The target is a cupin type-1 domain-containing protein from fabids.

Target sequence: MIWFYGAVTCASLHVGEIRPGKLRGNHRHHDCNETFVIWGAATKFRLENNEVADNGYAEVTIGKDEVAVAASPSHKAHALINVDPIRSTFIIGCQDSVISYNASSSDFNVWKDL

Starting minibinder sequence: GPITVYLTNANGKTYEFVFPPSDDDDGDYFADVTIDEDGNFTDVKYHDADDDDDDDDDDDDDDDDEKRIKIKQLN

Predicted complex (target, then binder):
């Protein structure tokens, strides 16, 4: 049993499980800020950083025994990558607007190495 | 075994998420829950990706609804 508590003003919640070796995201939303709670497995959080190059990025690795809170601002691409060989990553994402998944509102497949 | 998670928002509404057992190979199930200004559920959608949700429900004949993330508002 796991309990999370906080001041959450979410228009939508994105909840899921990322199996070993799988990823979620690799996209950018134009009008939505997302905040994720991430736990369960060794997981990379990738966030766009355009100071280096177009579609450049920074990554942080979350350990399998850690719980992380990570933010992806609007207009920044993100990806969550489960790099654990055995465990699943669990996420709860708070979205501060209802995401429209069309090409005018979101960009997909941002990073080719993913 | 199943993992149960509770989330309580600033309005005092509590949501329960029960993930199916993870010892099988079906771990790519996701859900999106739409929440109104009072913190109440208004819609729940299940999918394996969030970038193109056509919602042609070919999976409605699947009797294994208990294999999905179970989502409940407690108050």
């Amino acid at each position: 049993m796991i309990w999370f508590y906080g001041a959450v003003t979410c228009a939508s919640l994105h909840v899921g499980e990322i199996r070993p070796g799988k990823l979620r995201g690799n996209h950018r939303h134009h009008d939505c800020n997302e905040t994720f709670v991430i736990w369960g497995a060794a997981t990379k959080f990738r966030l766009e950083n355009n100071e280096v190059a177009d579609n450049g990025y920074a990554e942080v690795t979350i350990g399998k025994d850690e719980v992380a809170v990570a933010a992806s601002p609007s207009h920044k691409a993100h990806a969550l990558i489960n790099v654990d060989p055995i465990r699943s990553t669990f996420i709860i994402g708070c979205q501060d607007s209802v995401i429209s998944y069309n090409a005018s509102s979101s960009d997909f497949n941002v990073w080719k190495d993913l | 075994g199943p993992i149960t998670v509770y989330l309580t928002n600033a309005n005092g509404k509590t949501y329960e998420f029960v993930f199916p057992p993870s010892d099988d190979d079906d771990g790519d199930y996701f859900a999106d829950v739409t929440i109104d200004e009072d913190g109440n559920f208004t819609d729940v959608k299940y999918h394996d990706a969030d970038d193109d949700d056509d919602d042609d429900d070919d999976d409605d004949d699947d009797d294994d609804d208990e294999k999905r993330i179970k989502i409940k508002q407690l108050n």

All structures and binding effects described here are model predictions, and none is an experimental finding.

The first candidate carries L7E, in the binder's first strand, where leucine rests against target F4 and L13. The predicted effect is strongly unfavorable for binding. No reliable bound arrangement emerges, probably because a carboxylate is costly to bury among hydrophobic side chains. The starting design remains the parent, the best design so far and the basis for further mutations.

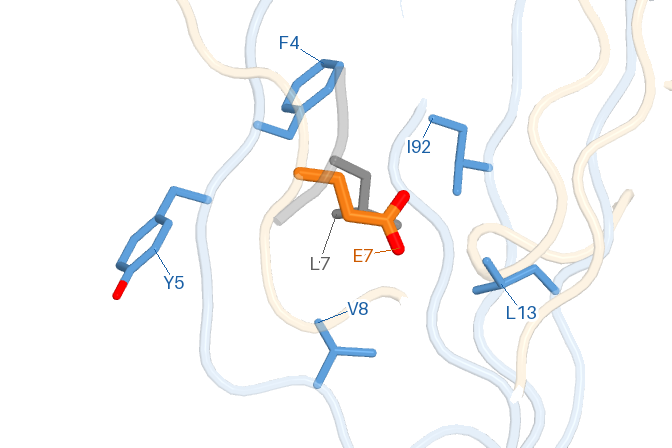
L7E laid onto the parent's pose near target F4, L13 and I92, with the old side chain gray, the new one orange and target residues blue. The close-ups each come from a single predicted structure, whose polar contacts are dashed; the discussion ignores those that don't recur across predictions.

The next mutation is I35L, in the third strand. Isoleucine here makes a backbone hydrogen bond with target A11 and contacts target L13. Binding-wise, the variant is predicted to be essentially unchanged. Leucine keeps both interactions and reaches target C10, while binder Y15 loses target L13. The two similar side chains seem interchangeable here, and the parent stays.

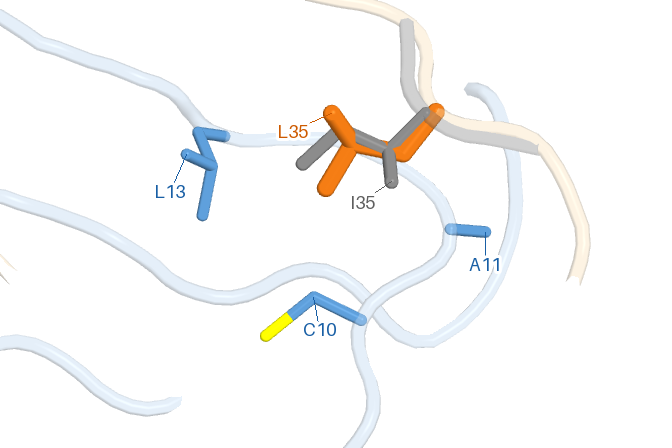
I35L beside target C10, A11 and L13.

I3E and D51W come together. Binder I3, in the first strand, lies against target F90, and loop residue D51 against target F108. The modelled interaction keeps roughly the strength of the parent's. The glutamate only grazes target I2 and W39, and the tryptophan settles on target R24. Either both original contacts are dispensable or gains offset losses. Neither mutation is kept.

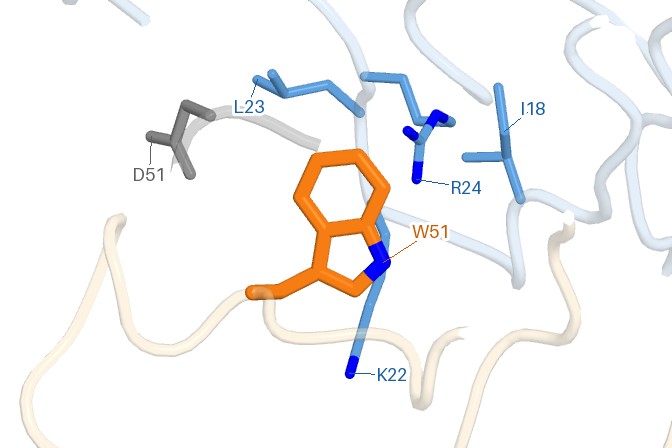
D51W near target I18, K22 and R24, with the old binder laid onto the new pose.

Y29R replaces a third-strand tyrosine that only brushes target V15, G16 and E17. The computed effect is favorable for binding. Arginine lies along target E17, forms a salt bridge with it and pairs with its backbone. A long, positive side chain plausibly suits this acidic neighbor and helps secure the strand pairing. This candidate becomes the parent.

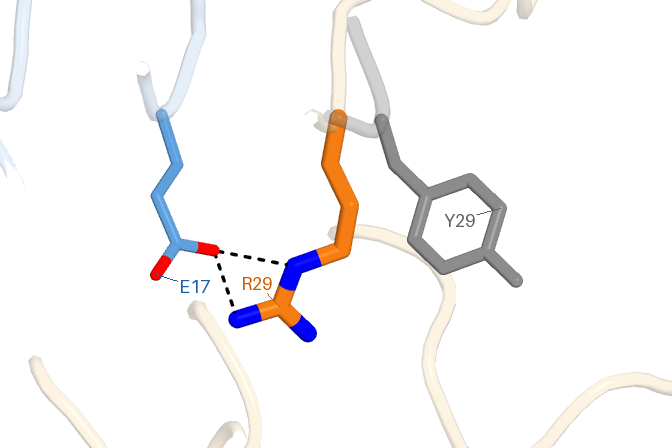
Y29R beside target E17.

I69R changes a binder loop residue that touches target V15. Predicted binding is impaired. The arginine finds no lasting partner and the binder shifts, with its T4 losing a backbone bond to target I2 and its V5 leaving target F4 and W39. A charged group is probably a poor replacement for this hydrophobic contact. The mutation is dropped.

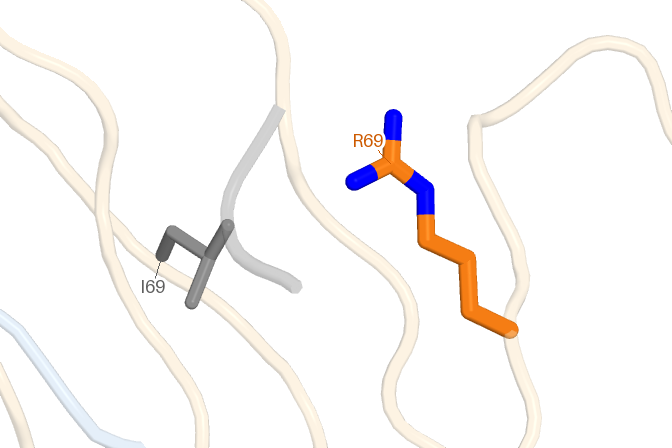
I69R, with the old binder laid onto the new pose and no target residue close enough to draw.

The next candidate combines D25P, V33I and I35L. Binder D25 is a loop residue with no stable target contact. In the third strand, V33 hydrogen-bonds through its backbone to target S12 and L13, while I35 pairs with target A11 and touches target L13. The modelled interaction gains strength over the parent's.

The larger I33 keeps its bonds and adds packing against target L13 and V15, and L35 does what isoleucine did. Proline hardly reaches the target but may stiffen the loop, where binder D26 now forms a salt bridge with target K22. I35L was neutral alone, which points toward the other mutations without separating them. All three are carried forward.

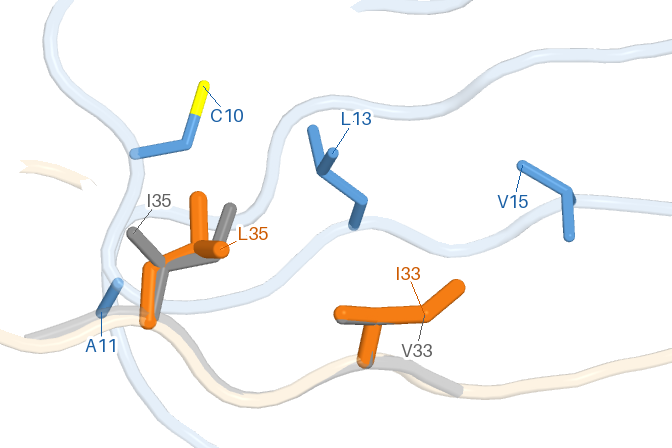
V33I and I35L beside target C10, A11, L13 and V15.

F19Q, D24E and R29Y follow. Binder F19, in the second strand, covers target G16, E17 and F90, loop residue D24 has a backbone hydrogen bond to target R19, and R29 holds the salt bridge with target E17. The predicted effect is unfavorable for binding. Glutamine stays against target F90 and hydrogen-bonds to target W39, but the new glutamate has no regular partner. Tyrosine keeps the backbone pairing without the salt bridge. Undoing the helpful Y29R likely contributes, though the other mutations may too. The parent stands.

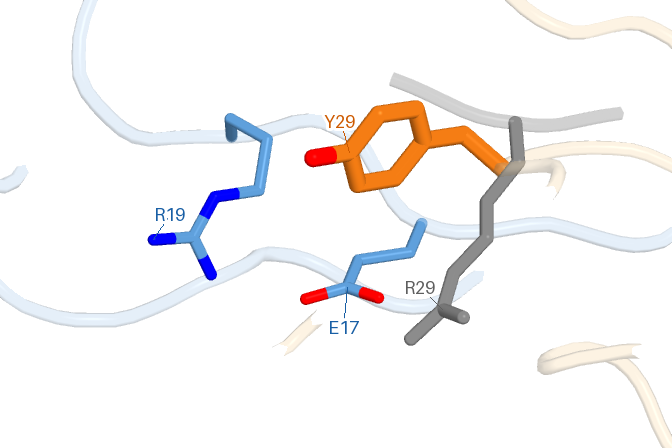
R29Y beside target E17 and R19.

Y6Q, G27A and L35V are tested together. Binder Y6, in the first strand, lies on target M1 and W3 and pairs with the backbone of target I2 and F4. Loop residue G27 skims target E17 and R19, and L35 contacts target A11 and L13. Binding-wise, the variant is expected to be impaired. A27 and V35 behave like their predecessors, but Q6 has no persistent contact, and binder V5 and T8 also lose interactions. Loss of the aromatic ring is the likeliest cause, although it is not isolated. None is kept.

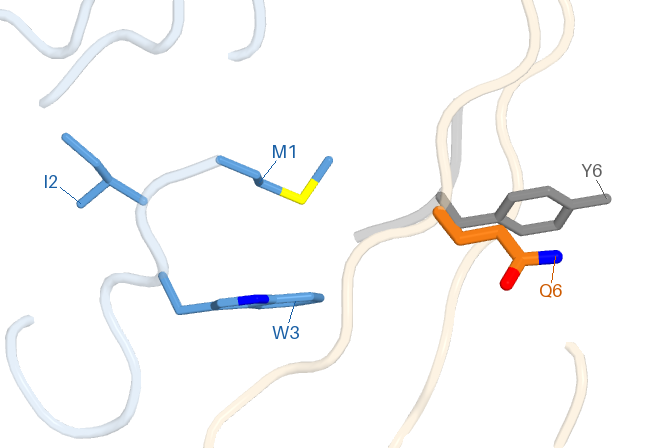
Y6Q beside target M1, I2 and W3.

I33L alters the binder residue that bonds to target S12 and L13 and nestles against target L13 and V15. The computed interaction holds about the strength of the parent's. Leucine retains target L13 but gives up S12 and V15, which suggests those two contacts are not decisive. The parent keeps isoleucine.

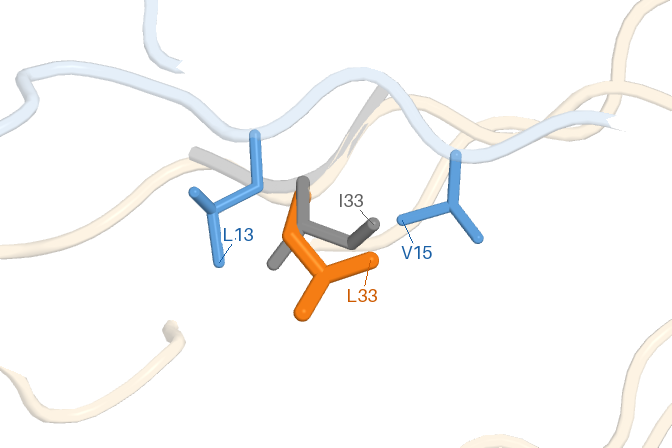
I33L beside target L13 and V15.

The next candidate carries F19H, D23K and F30W. Binder F19 sits on target G16, E17 and F90, and loop residue D23 lightly touches target R19. In the third strand, F30 spreads across target H14, G16, E17, I18 and R24. The predicted effect is strongly unfavorable for binding. The complex cannot be placed with confidence, so any explanation is tentative. Histidine is more polar than phenylalanine, lysine brings positive charge near an arginine, and tryptophan may be too bulky. The set is discarded.

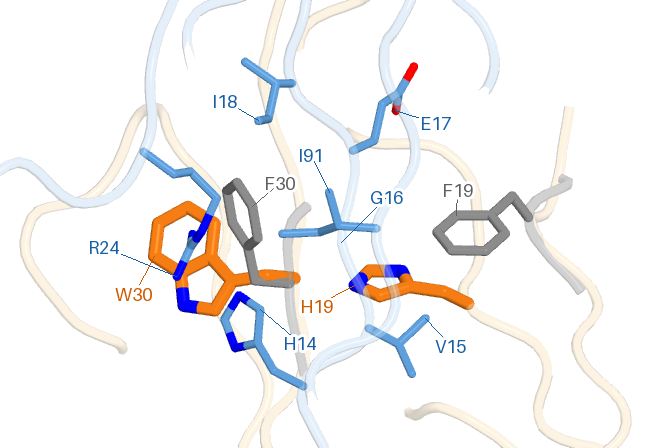
F30W and F19H near target H14, V15, G16, E17, I18, R24 and I91.

A10M lengthens a binder loop residue that pairs with the backbone of target G6 and touches target A7. Predicted binding is more or less unchanged. Methionine leans on target G6 in place of those interactions, so extra length alone appears to offer little. The parent stays.

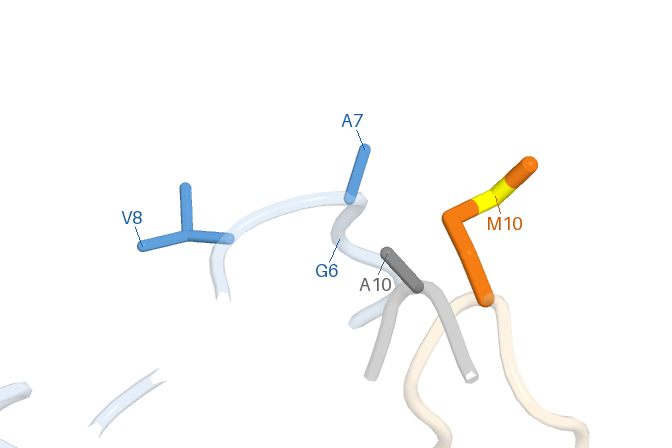
A10M beside target G6, A7 and V8.

L7W and A10W come next. Binder L7 contacts target F4 and L13, and A10 contacts target G6 and A7. The interaction is predicted to gain strength over the parent's. W7 keeps the leucine's partners and extends to target C10 and I92. W10 preserves the alanine's interactions and also covers target T9 and C10. The broad rings probably bury more of this largely hydrophobic surface, though their separate shares are unknown. Both enter the new parent.

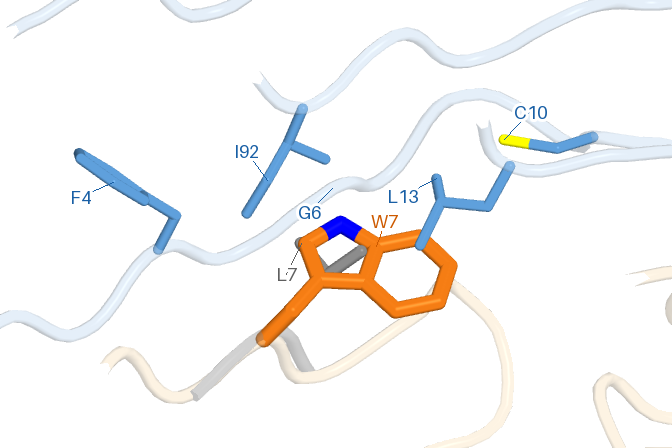
L7W among target F4, G6, C10, L13 and I92.

T8I is paired with D52Q. Binder T8, in the first strand, hydrogen-bonds to target W3, pairs with the backbone of target F4 and G6, and touches target Y5. Loop residue D52 forms a salt bridge with target R24. The computed effect is strongly unfavorable for binding.

Isoleucine ends up against target I92, while binder T4 and Y6 find new partners, suggesting that the strand has slipped out of place. Glutamine merely brushes target Y101 and F108. Losing the hydroxyl, the charge or both could be responsible, and neither mutation is kept.

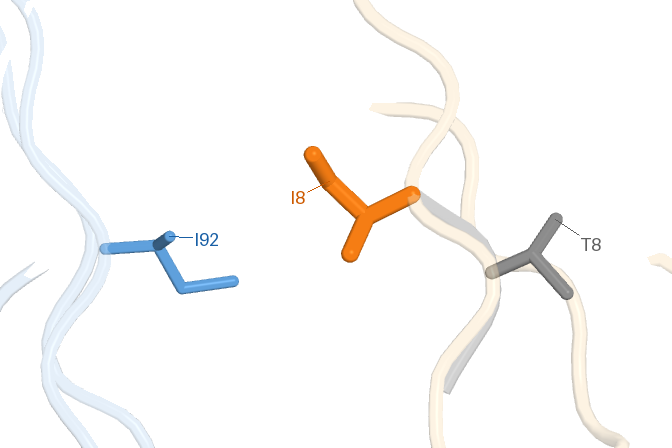
T8I beside target I92, with the old binder laid onto the new pose.

D24A and F30E change the binder loop residue bonded to target R19 and the ring lying across target H14, G16, E17, I18 and R24. Binding-wise, the modelled variant is impaired. Alanine loses the hydrogen bond, and binder D26 loses its salt bridge with target K22. Glutamate forms a salt bridge with target R24 and still touches target H14, but leaves the rest of the patch. The new charge pair apparently cannot offset the combined losses. The parent stands.

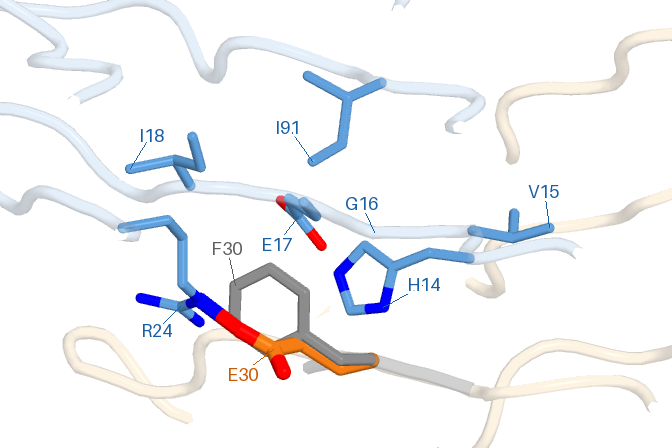
F30E near target H14, G16, E17, I18 and R24.

Y6F and W10S follow. Binder Y6 rests on target M1 and W3 and pairs with target I2 and F4, while W10 bonds to target G6 and covers target A7, T9 and C10. The predicted interaction loses strength against the parent's. Phenylalanine reproduces the tyrosine's contacts, whereas serine keeps only the backbone bond, and binder W7 lets go of target C10. This points to the missing tryptophan ring, though the mutations are not tested separately. Both are dropped.

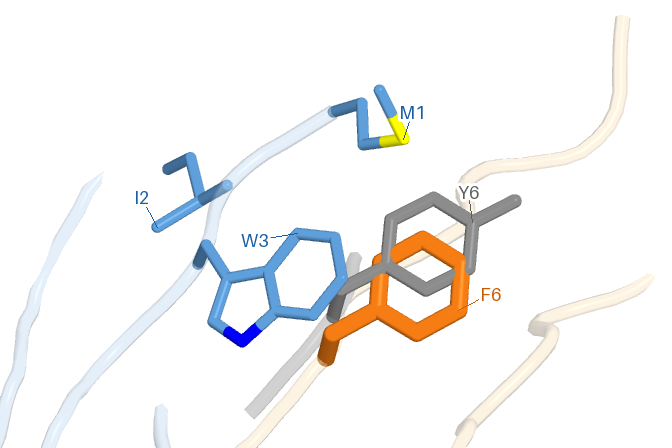
Y6F beside target M1, I2 and W3.

Another candidate combines W7T, P25E and A31T. Binder W7 sits among target F4, C10, L13 and I92, P25 has a backbone hydrogen bond to target K22, and third-strand A31 pairs with target V15. The expected effect is unfavorable for binding. T31 keeps its pairing, but neither T7 nor E25 holds on to the target. Binder W10 moves toward target L13 and I92, losing its bond to target G6. Threonine is probably too small to replace W7, and the loop change may add to the cost. None is kept.

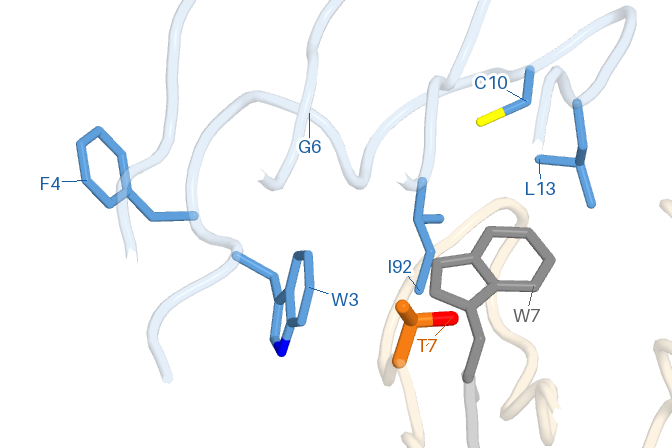
W7T among target F4, C10, L13 and I92.

F19K replaces the binder ring lying on target V15, G16, E17 and F90. Predicted binding is severely impaired. No dependable bound arrangement is found. Despite the nearby target glutamate, this site seems to need a hydrophobic group, consistent with the setbacks in candidates carrying glutamine or histidine here. The parent stays.

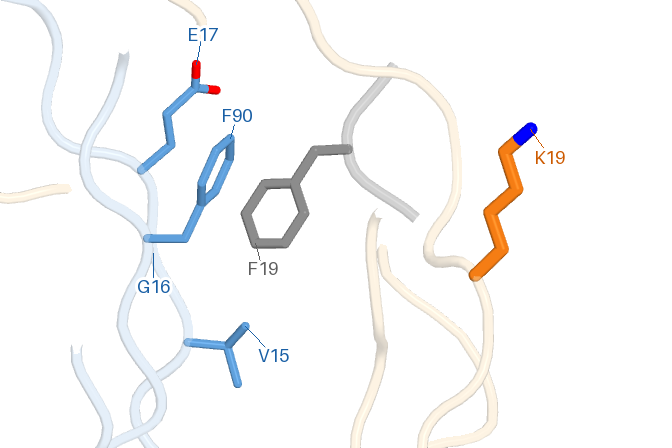
F19K laid onto the parent's pose beside target V15, G16, E17 and F90.

The best design overall carries L7W, A10W, D25P, Y29R, V33I and I35L. It is predicted to bind far better than the starting design, and its interface is modelled with confidence.

Final sequence: GPITVYWTNWNGKTYEFVFPPSDDPDGDRFADITLDEDGNFTDVKYHDADDDDDDDDDDDDDDDDEKRIKIKQLN

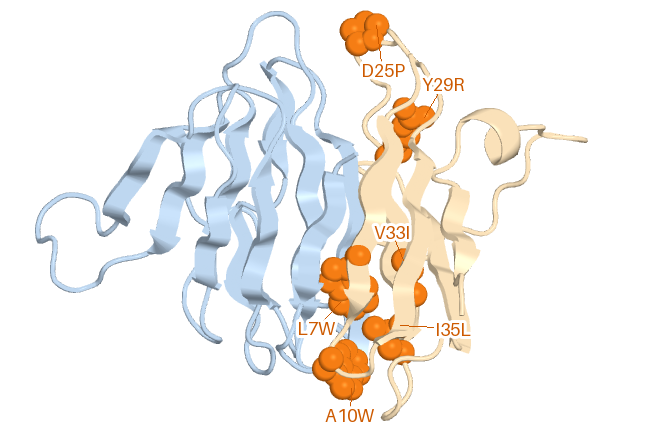
The final complex, with the target pale blue, the binder pale orange and side chains that differ from the start as orange spheres.

The predictions favor a binder that pairs backbones with two stretches of this target, using its first strand along target I2 to G6 and its third along target A11 to E17. Large hydrophobic side chains complete the fit. These are tryptophans at binder positions 7 and 10 around target C10, an aromatic ring at 6 against target M1 and W3, and phenylalanines at 19 and 30, against target F90 and H14 respectively. Isoleucine and leucine serve about equally at 33 and 35.

Charge is favored where it meets a complementary partner, most clearly binder R29 with target E17. Binder D26 and D52 likewise pair with target K22 and R24. Binder T8 and P25 look worth keeping, although their evidence comes from combined mutations. The predictions argue against charge at hydrophobic binder positions 7, 19 and 69 and, less directly, against replacing the interface's aromatic rings with smaller polar side chains.